# Designing a minibinder for an HTH MarR-type domain-containing protein

Target sequence: MTTPDPDSLLAEQLLRFTRRMHRIQKRQIERAGLGVTPAQSRLLRTLAHYDAPPRMADLAERLEVVPRAVTTLVDGLEASGKVRRVPDPTNRRVIRIELTEDGHKAVRAVFAARRAAAEEVLAPLTDEQRTVLGGLLDALVDGVPEPAGRC

Starting binder: SKKGSSESDAKLLAEVRKLIRELRKAVKKARNKQATADDDDDDEIFEKVQRAVEKTIKKIYKAIKKSGASPKLTRKINYIIVIVIIVLFDEFW

The predicted pose of the binder on its target:
Amino acid sequence: MTTPDPDSLLAEQLLRFTRRMHRIQKRQIERAGLGVTPAQSRLLRTLAHYDAPPRMADLAERLEVVPRAVTTLVDGLEASGKVRRVPDPTNRRVIRIELTEDGHKAVRAVFAARRAAAEEVLAPLTDEQRTVLGGLLDALVDGVPEPAGRC
Amino acid sequence: SKKGSSESDAKLLAEVRKLIRELRKAVKKARNKQATADDDDDDEIFEKVQRAVEKTIKKIYKAIKKSGASPKLTRKINYIIVIVIIVLFDEFW
Repeated sequence: MTTPDPDSLLAEQLLRFTRRMHRIQKRQIERAGLGVTPAQSRLLRTLAHYDAPPRMADLAERLEVVPRAVTTLVDGLEASGKVRRVPDPTNRRVIRIELTEDGHKAVRAVFAARRAAAEEVLAPLTDEQRTVLGGLLDALVDGVPEPAGRC
Repeated sequence: SKKGSSESDAKLLAEVRKLIRELRKAVKKARNKQATADDDDDDEIFEKVQRAVEKTIKKIYKAIKKSGASPKLTRKINYIIVIVIIVLFDEFW
């Protein structure tokens, strides 16, 4: 097998993998019939990490986007009934974002679609290859410090 | 391991950090655009990020070759590249 620079090949392989993951996840979300964009899906998943409704500013920080981008995403999700704006109980000038019942259903469907996408991506691997990959991923996760604002 | 080699390694790592920092800025800008994107525009934004990451990785490997980095330092930088790819693209899903 002819391989160019092994490091260049690995980087190219990883980029092809991310491209494949993106396409498959997008398809699985479409199949779920949720009517959410990828950015809205990300906001829904982010909201699911909070025990109490976060402020708009908290979401902007966690998502690493400007406040206007959060407003746009929230507007779309509110229009589709998946989130609602609620006033902060201690400072009514502060707006918090809460998942509705339909929002919780959408979150569950988004996670199910991501699981289906992962299963599709892994389908070409044998059980042995999946075990090897799992070990490699564990090694990568254990070696990486968690950045601020991420789990 | 020698002082000159240690300074060359430190210079390489500084360049890698600079390149990654610039890439993160570009990805943040793309993330903000994605917030208002429809499905067609989202694909274009994703591909722009893909090309930016590829270009950054090529610059990093060119810097490794120019510096004459040891196999040990090269493996450390490869690890960093893998983590950067995973973290950046996790934010797009």

All structures and binding changes described here are predictions from a computational model, not measurements.

## 1. Positions 54 and 93

The first candidate changes Glu54 to Arg and Trp93 to Met, and is predicted to bind better than the starting binder. In the second helix, Arg54 still rests against the target's Leu15 and adds a salt bridge to its Glu12, so the charge reversal plausibly helps. At the binder's C terminus, the smaller Met93 keeps contact with target Gln25 and Arg45 but gives up Met21 and His22. Both substitutions enter the parent sequence, on which the next candidate is built.

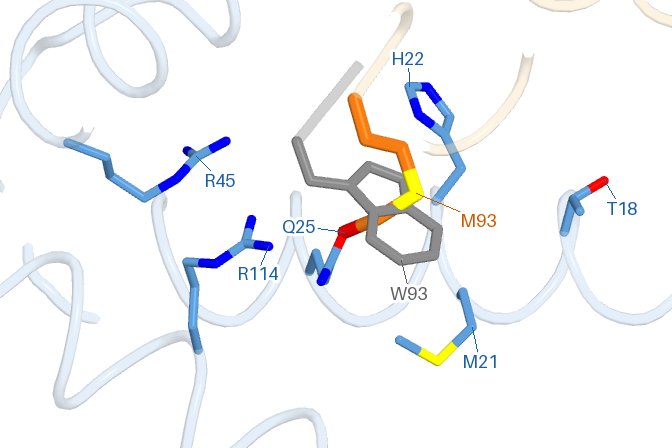
Trp93 to Met near target Met21, His22, Gln25 and Arg45, with the old side chain gray, the new one orange and target residues blue. The close-ups each come from a single predicted structure, whose polar contacts are dashed; the text counts only contacts that most of the models share.

## 2. Positions 36 and 89

Changing Thr36 to Ser and Phe89 to Ser leaves predicted binding about the same. Ser36 only grazes the target's Thr72, where threonine packed, while Ser89 still meets target Thr18 without the aromatic ring. Elsewhere, binder Ile57 and Tyr61 gain contacts that may offset any loss. Neither substitution is kept.

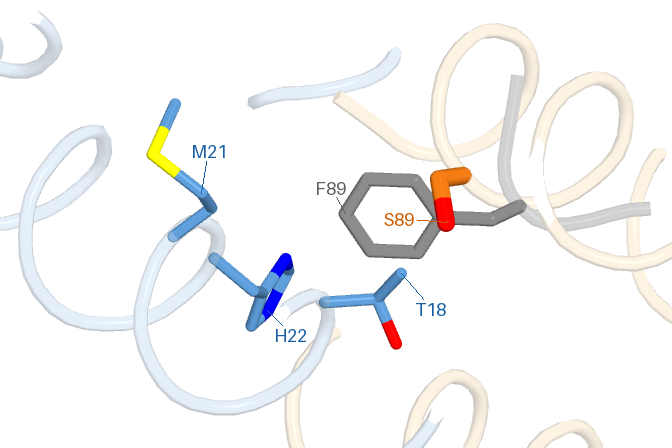
Phe89 to Ser, with target Thr18, Met21 and His22.

## 3. Positions 53 and 61

With Val53 to Met and Tyr61 to Leu, both in the second helix, predicted binding is weaker. The new side chains touch the same target residues as before, Leu15 and Ser8 respectively, so their own contacts offer no explanation. Binder Gln50 and Glu91 each lose a hydrogen bond, perhaps through a shift in fit. The parent sequence stands.

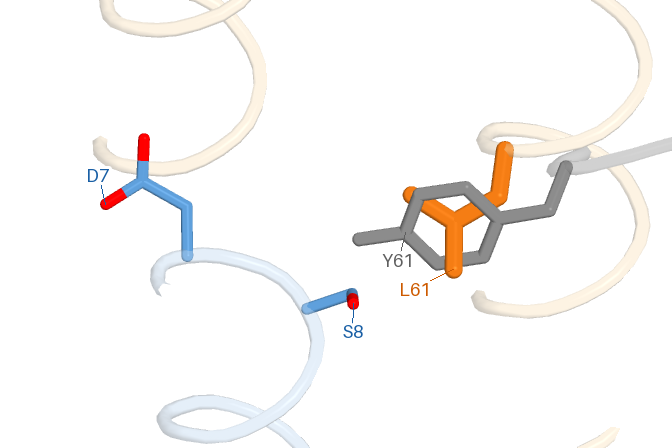
Tyr61 to Leu beside target Asp7 and Ser8.

## 4. Positions 32, 39, 58 and 81

A candidate combining Asn32 to Gln, Asp39 to Asn, Lys58 to Ile and Ile81 to Val scores below the parent sequence. Gln32 preserves the contacts with target Val65 and Val66, and Asn39 removes a negative charge near target Glu30. Position 58 has no lasting target contact, and position 81 only brushes target Ala11. The contacts do not account for the decline, and all four are discarded.

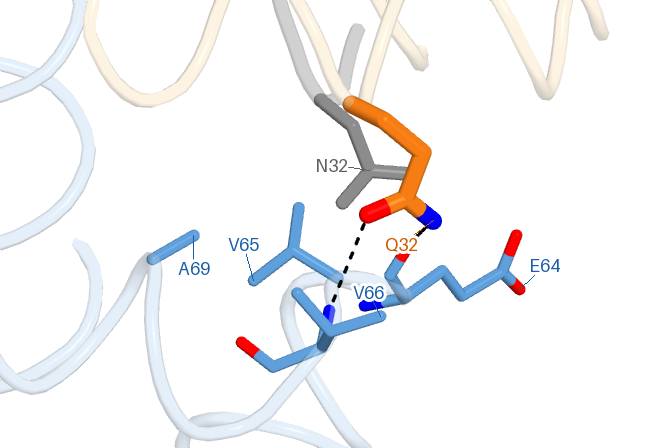
Asn32 to Gln, with target Glu64, Val65, Val66 and Ala69.

## 5. Positions 1, 76, 90 and 91

Together, Ser1 to Pro, Lys76 to Tyr, Asp90 to Ser and Glu91 to Gln are favored by the calculation. In the third helix, Glu91 sat near the like-charged Glu64 of the target. Neutral Gln91 should relieve that repulsion, although here it loses a backbone hydrogen bond to target Arg42. Tyr76 makes a new contact with target Pro147, while positions 1 and 90 have no consistent partner. All four join the parent sequence, their separate contributions unknown.

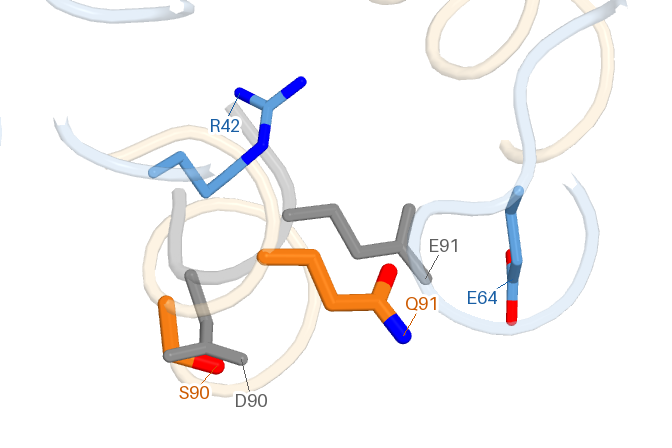
Glu91 to Gln and Asp90 to Ser, with target Arg42 and Glu64.

## 6. Positions 47 and 89

The candidate carrying Glu47 to Trp and Phe89 to Tyr is predicted to bind worse. Trp47 lies against the target's Arg19 and Arg23 but cannot replace glutamate's salt bridge to Arg19. Tyr89 keeps target Thr18 and loses Leu15. Binder Asp42 also loses its bonds to target His22 and Lys26, so the added bulk seems a poor trade for charge pairing. Both substitutions are dropped.

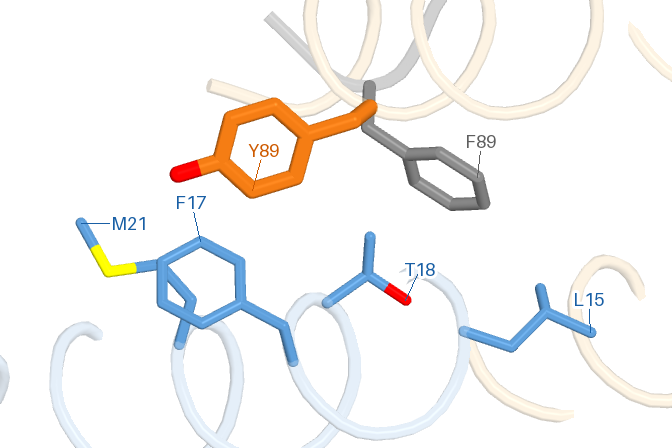
Phe89 to Tyr among target Leu15, Phe17, Thr18 and Met21.

## 7. Positions 72 and 76

Lys72 to His and Tyr76 to Arg, in the third helix, score level with the parent sequence. Neither residue at position 72 engages the target, and Arg76 gives up tyrosine's contact with target Pro147, which suggests that this contact contributes little. The parent sequence is retained.

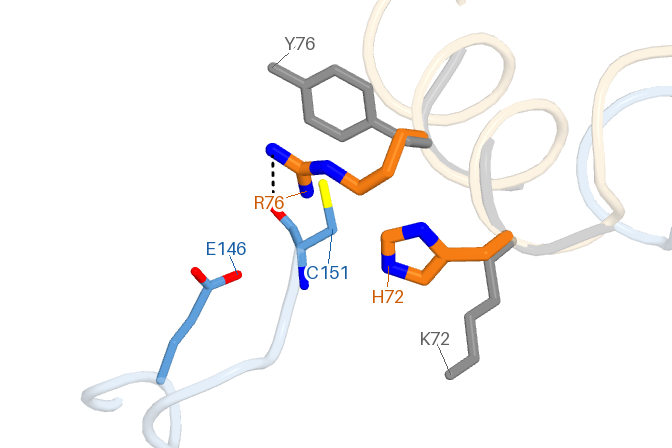
Tyr76 to Arg and Lys72 to His, with target Glu146 and Cys151 and the old binder overlaid on the new pose.

## 8. Positions 15, 76, 78 and 89

The set Glu15 to Lys, Tyr76 to Lys, Asn78 to Leu and Phe89 to Asn is disfavored by the calculation. Neither lysine holds a target contact. Leu78 still meets target Asp7, but puts a hydrocarbon against a carboxylate. Polar Asn89 loses target Leu15, and binder Gln50 loses its hydrogen bonds to target Leu15 and Thr18. Disturbance of this patch is one possible cause, and the set is rejected.

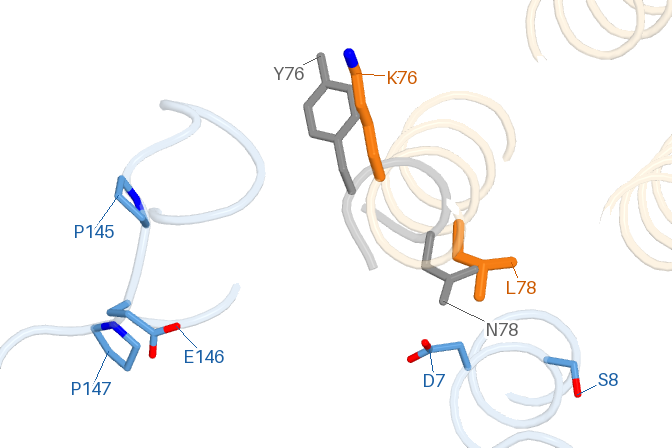
Asn78 to Leu and Tyr76 to Lys, with target Asp7, Ser8 and Pro147.

## 9. Positions 31 and 42

Predicted binding is weaker after Arg31 to Asn and Asp42 to Tyr. In the first helix, the short, neutral Asn31 cannot sustain arginine's salt bridge to target Glu64. In the second, Tyr42 packs against target His22 and Pro38 but forfeits a hydrogen bond to His22 and a salt bridge to Lys26. Losing two charge pairs probably outweighs the new packing, and neither substitution is adopted.

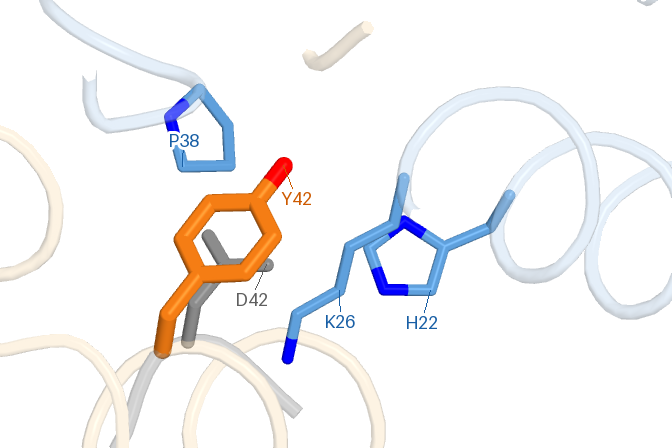
Asp42 to Tyr, with target His22, Lys26 and Pro38.

## 10. Positions 31 and 32

With Arg31 to Pro and Asn32 to Asp, the candidate scores far below the parent sequence. The salt bridge to target Glu64 disappears, as do Asn32's packing against target Val65 and Val66 and its hydrogen bond to the Val66 backbone. Proline may distort the helix, and aspartate may be repelled by Glu64. Binder Ala35 and Asp42 also lose contacts, suggesting wider disruption. The candidate is set aside.

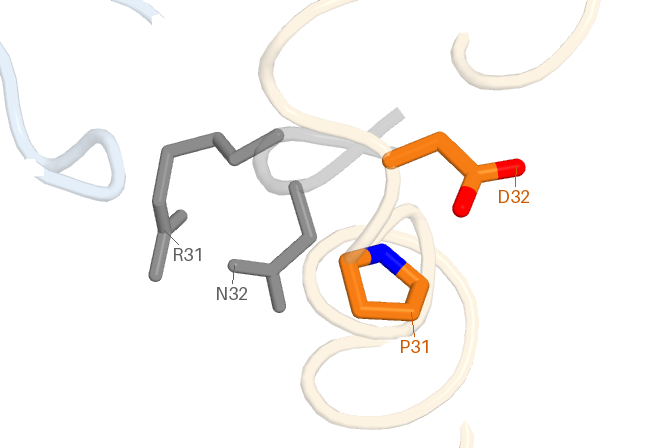
Arg31 to Pro and Asn32 to Asp, with the old binder overlaid on the new pose and no target residue near enough to draw.

## 11. Positions 36 and 39

Pairing Thr36 to Ser with Asp39 to Asn makes predicted binding stronger. Ser36 again loosens the contact with target Thr72. Asn39 keeps its packing and backbone hydrogen bond with target Lys26 while shedding the charge near Glu30, a plausible source of the gain. Neither substitution is tested alone, however, and each appeared earlier in a candidate that brought no improvement. Both enter the parent sequence.

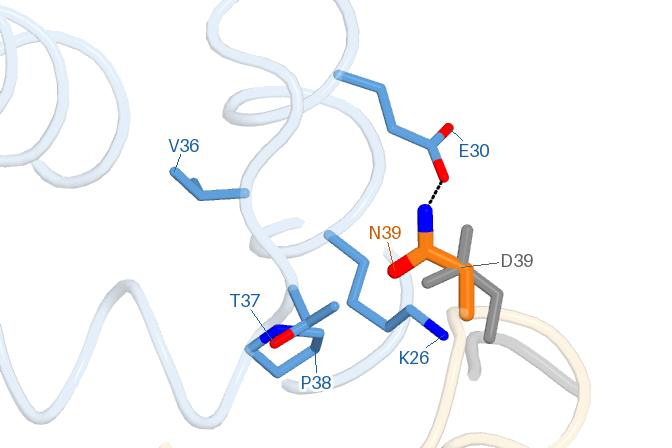
Asp39 to Asn, with target Lys26, Glu30 and Pro38.

## 12. Positions 43 and 46

Asp43 to Ser and Phe46 to Tyr give a candidate predicted to bind worse. Ser43 offers target Lys26 a hydrogen bond in place of a salt bridge. Tyr46 stays against target Arg19 and His22 but exchanges packing on Thr18 for a hydrogen bond to its backbone. These new bonds apparently fail to repay the losses, which include binder Asp42's bond to His22. The parent sequence is unchanged.

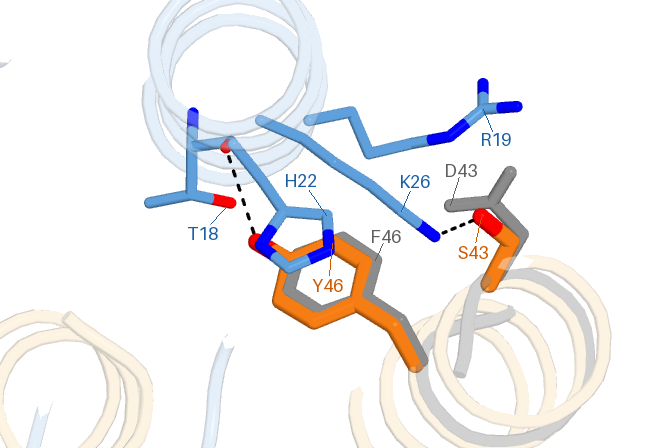
Phe46 to Tyr and Asp43 to Ser, with target Thr18, Arg19, His22 and Lys26.

## 13. Positions 35, 47, 50 and 82

Predicted binding is much weaker with Ala35 to Val, Glu47 to Gln, Gln50 to Asp and Val82 to Asp. Val35 adds a contact with target Thr72. Gln47 loses the salt bridge to target Arg19; Asp50 forms one instead but abandons target Leu15 and Thr18. Asp82 presses a charge against the target's Leu10 and Leu14, which is probably costly because a carboxylate must shed water to sit there. None is carried forward.

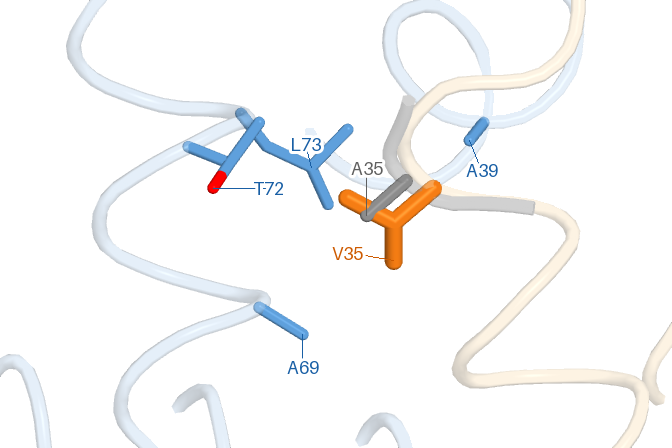
Ala35 to Val, with target Ala39, Ala69, Thr72 and Leu73.

## 14. Positions 2, 34, 41 and 50

The calculation sees little difference on changing Lys2 to Ser, Gln34 to Asn, Asp41 to Glu and Gln50 to Leu. Positions 2 and 41 make no persistent contact, and the shorter Asn34 only skims target Ala39. Leu50 loses glutamine's two hydrogen bonds but packs against target Leu15 and Arg19, suggesting that nonpolar contact can compensate here. The parent sequence stays.

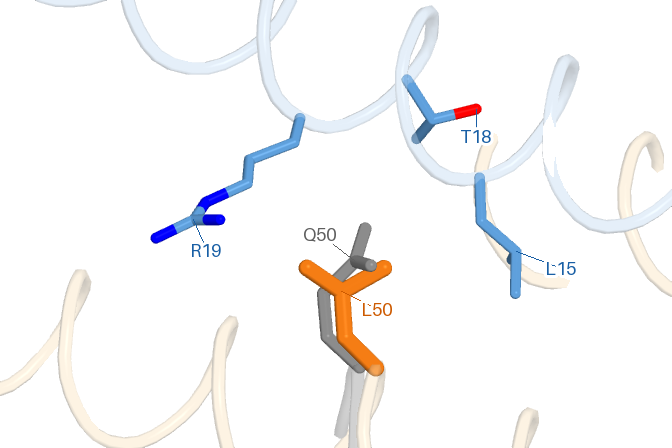
Gln50 to Leu, with target Leu15, Thr18 and Arg19.

## 15. Positions 34, 39, 46 and 89

Combining Gln34 to Asp, Asn39 to Tyr, Phe46 to Gln and Phe89 to Ser scores below the parent sequence. Asp34 gains a salt bridge to target Arg42, Tyr39 reaches target Glu30 and Pro38, and Ser89 hydrogen-bonds to target Thr18. However, Gln46 loses packing on target Thr18 and Arg19, and Ser89 loses Leu15. Since Ser89 was tolerated in candidate 2, the cost may lie at position 46 or in removing both rings. The substitutions are not kept.

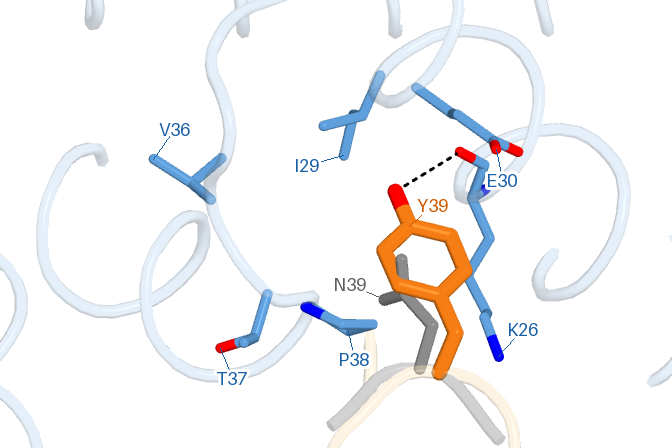
Asn39 to Tyr, with target Lys26, Ile29, Glu30 and Pro38.

## The final design

Candidate 11 is the best overall and is predicted to bind far better than the starting binder. It carries Pro1, Ser36, Asn39, Arg54, Tyr76, Ser90, Gln91 and Met93.

Final sequence: PKKGSSESDAKLLAEVRKLIRELRKAVKKARNKQASADNDDDDEIFEKVQRAVRKTIKKIYKAIKKSGASPKLTRYINYIIVIVIIVLFSQFM

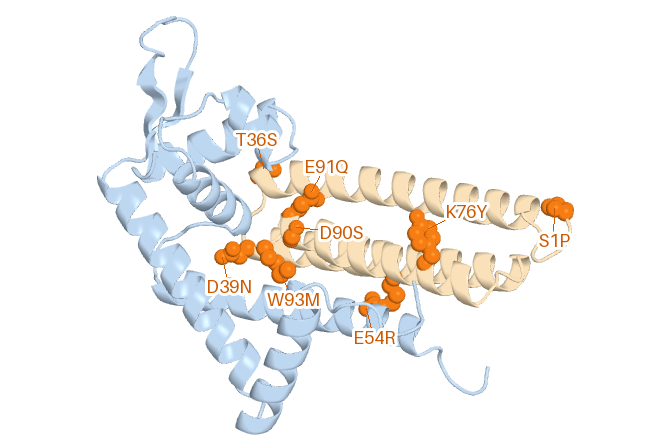
The final complex, with the target pale blue, the binder pale orange and side chains that differ from the start as orange spheres.

## What the target wants

Because every candidate changes several residues, preferences at single positions remain inferences. The predictions favor nonpolar side chains along the target helix bearing Leu10, Leu14, Leu15 and Thr18, supplied by binder Phe46, Val53, Val82, Ile85 and Phe89. Binder position 50 appears to accept glutamine or leucine.

Around this patch, they favor complementary charges: binder Arg31 with target Glu64, Arg54 with Glu12, Glu47 with Arg19, and Asp42 and Asp43 with Lys26. Neutral amides suit binder position 32 against the target's Val66 backbone, position 39 near its Glu30, and position 91, which hydrogen-bonds to its Glu64 in the final model.

The predictions argue against placing acids beside the target's glutamates or leucines, trading salt bridges for aromatic bulk, and putting proline in the binder's first helix where it meets the target.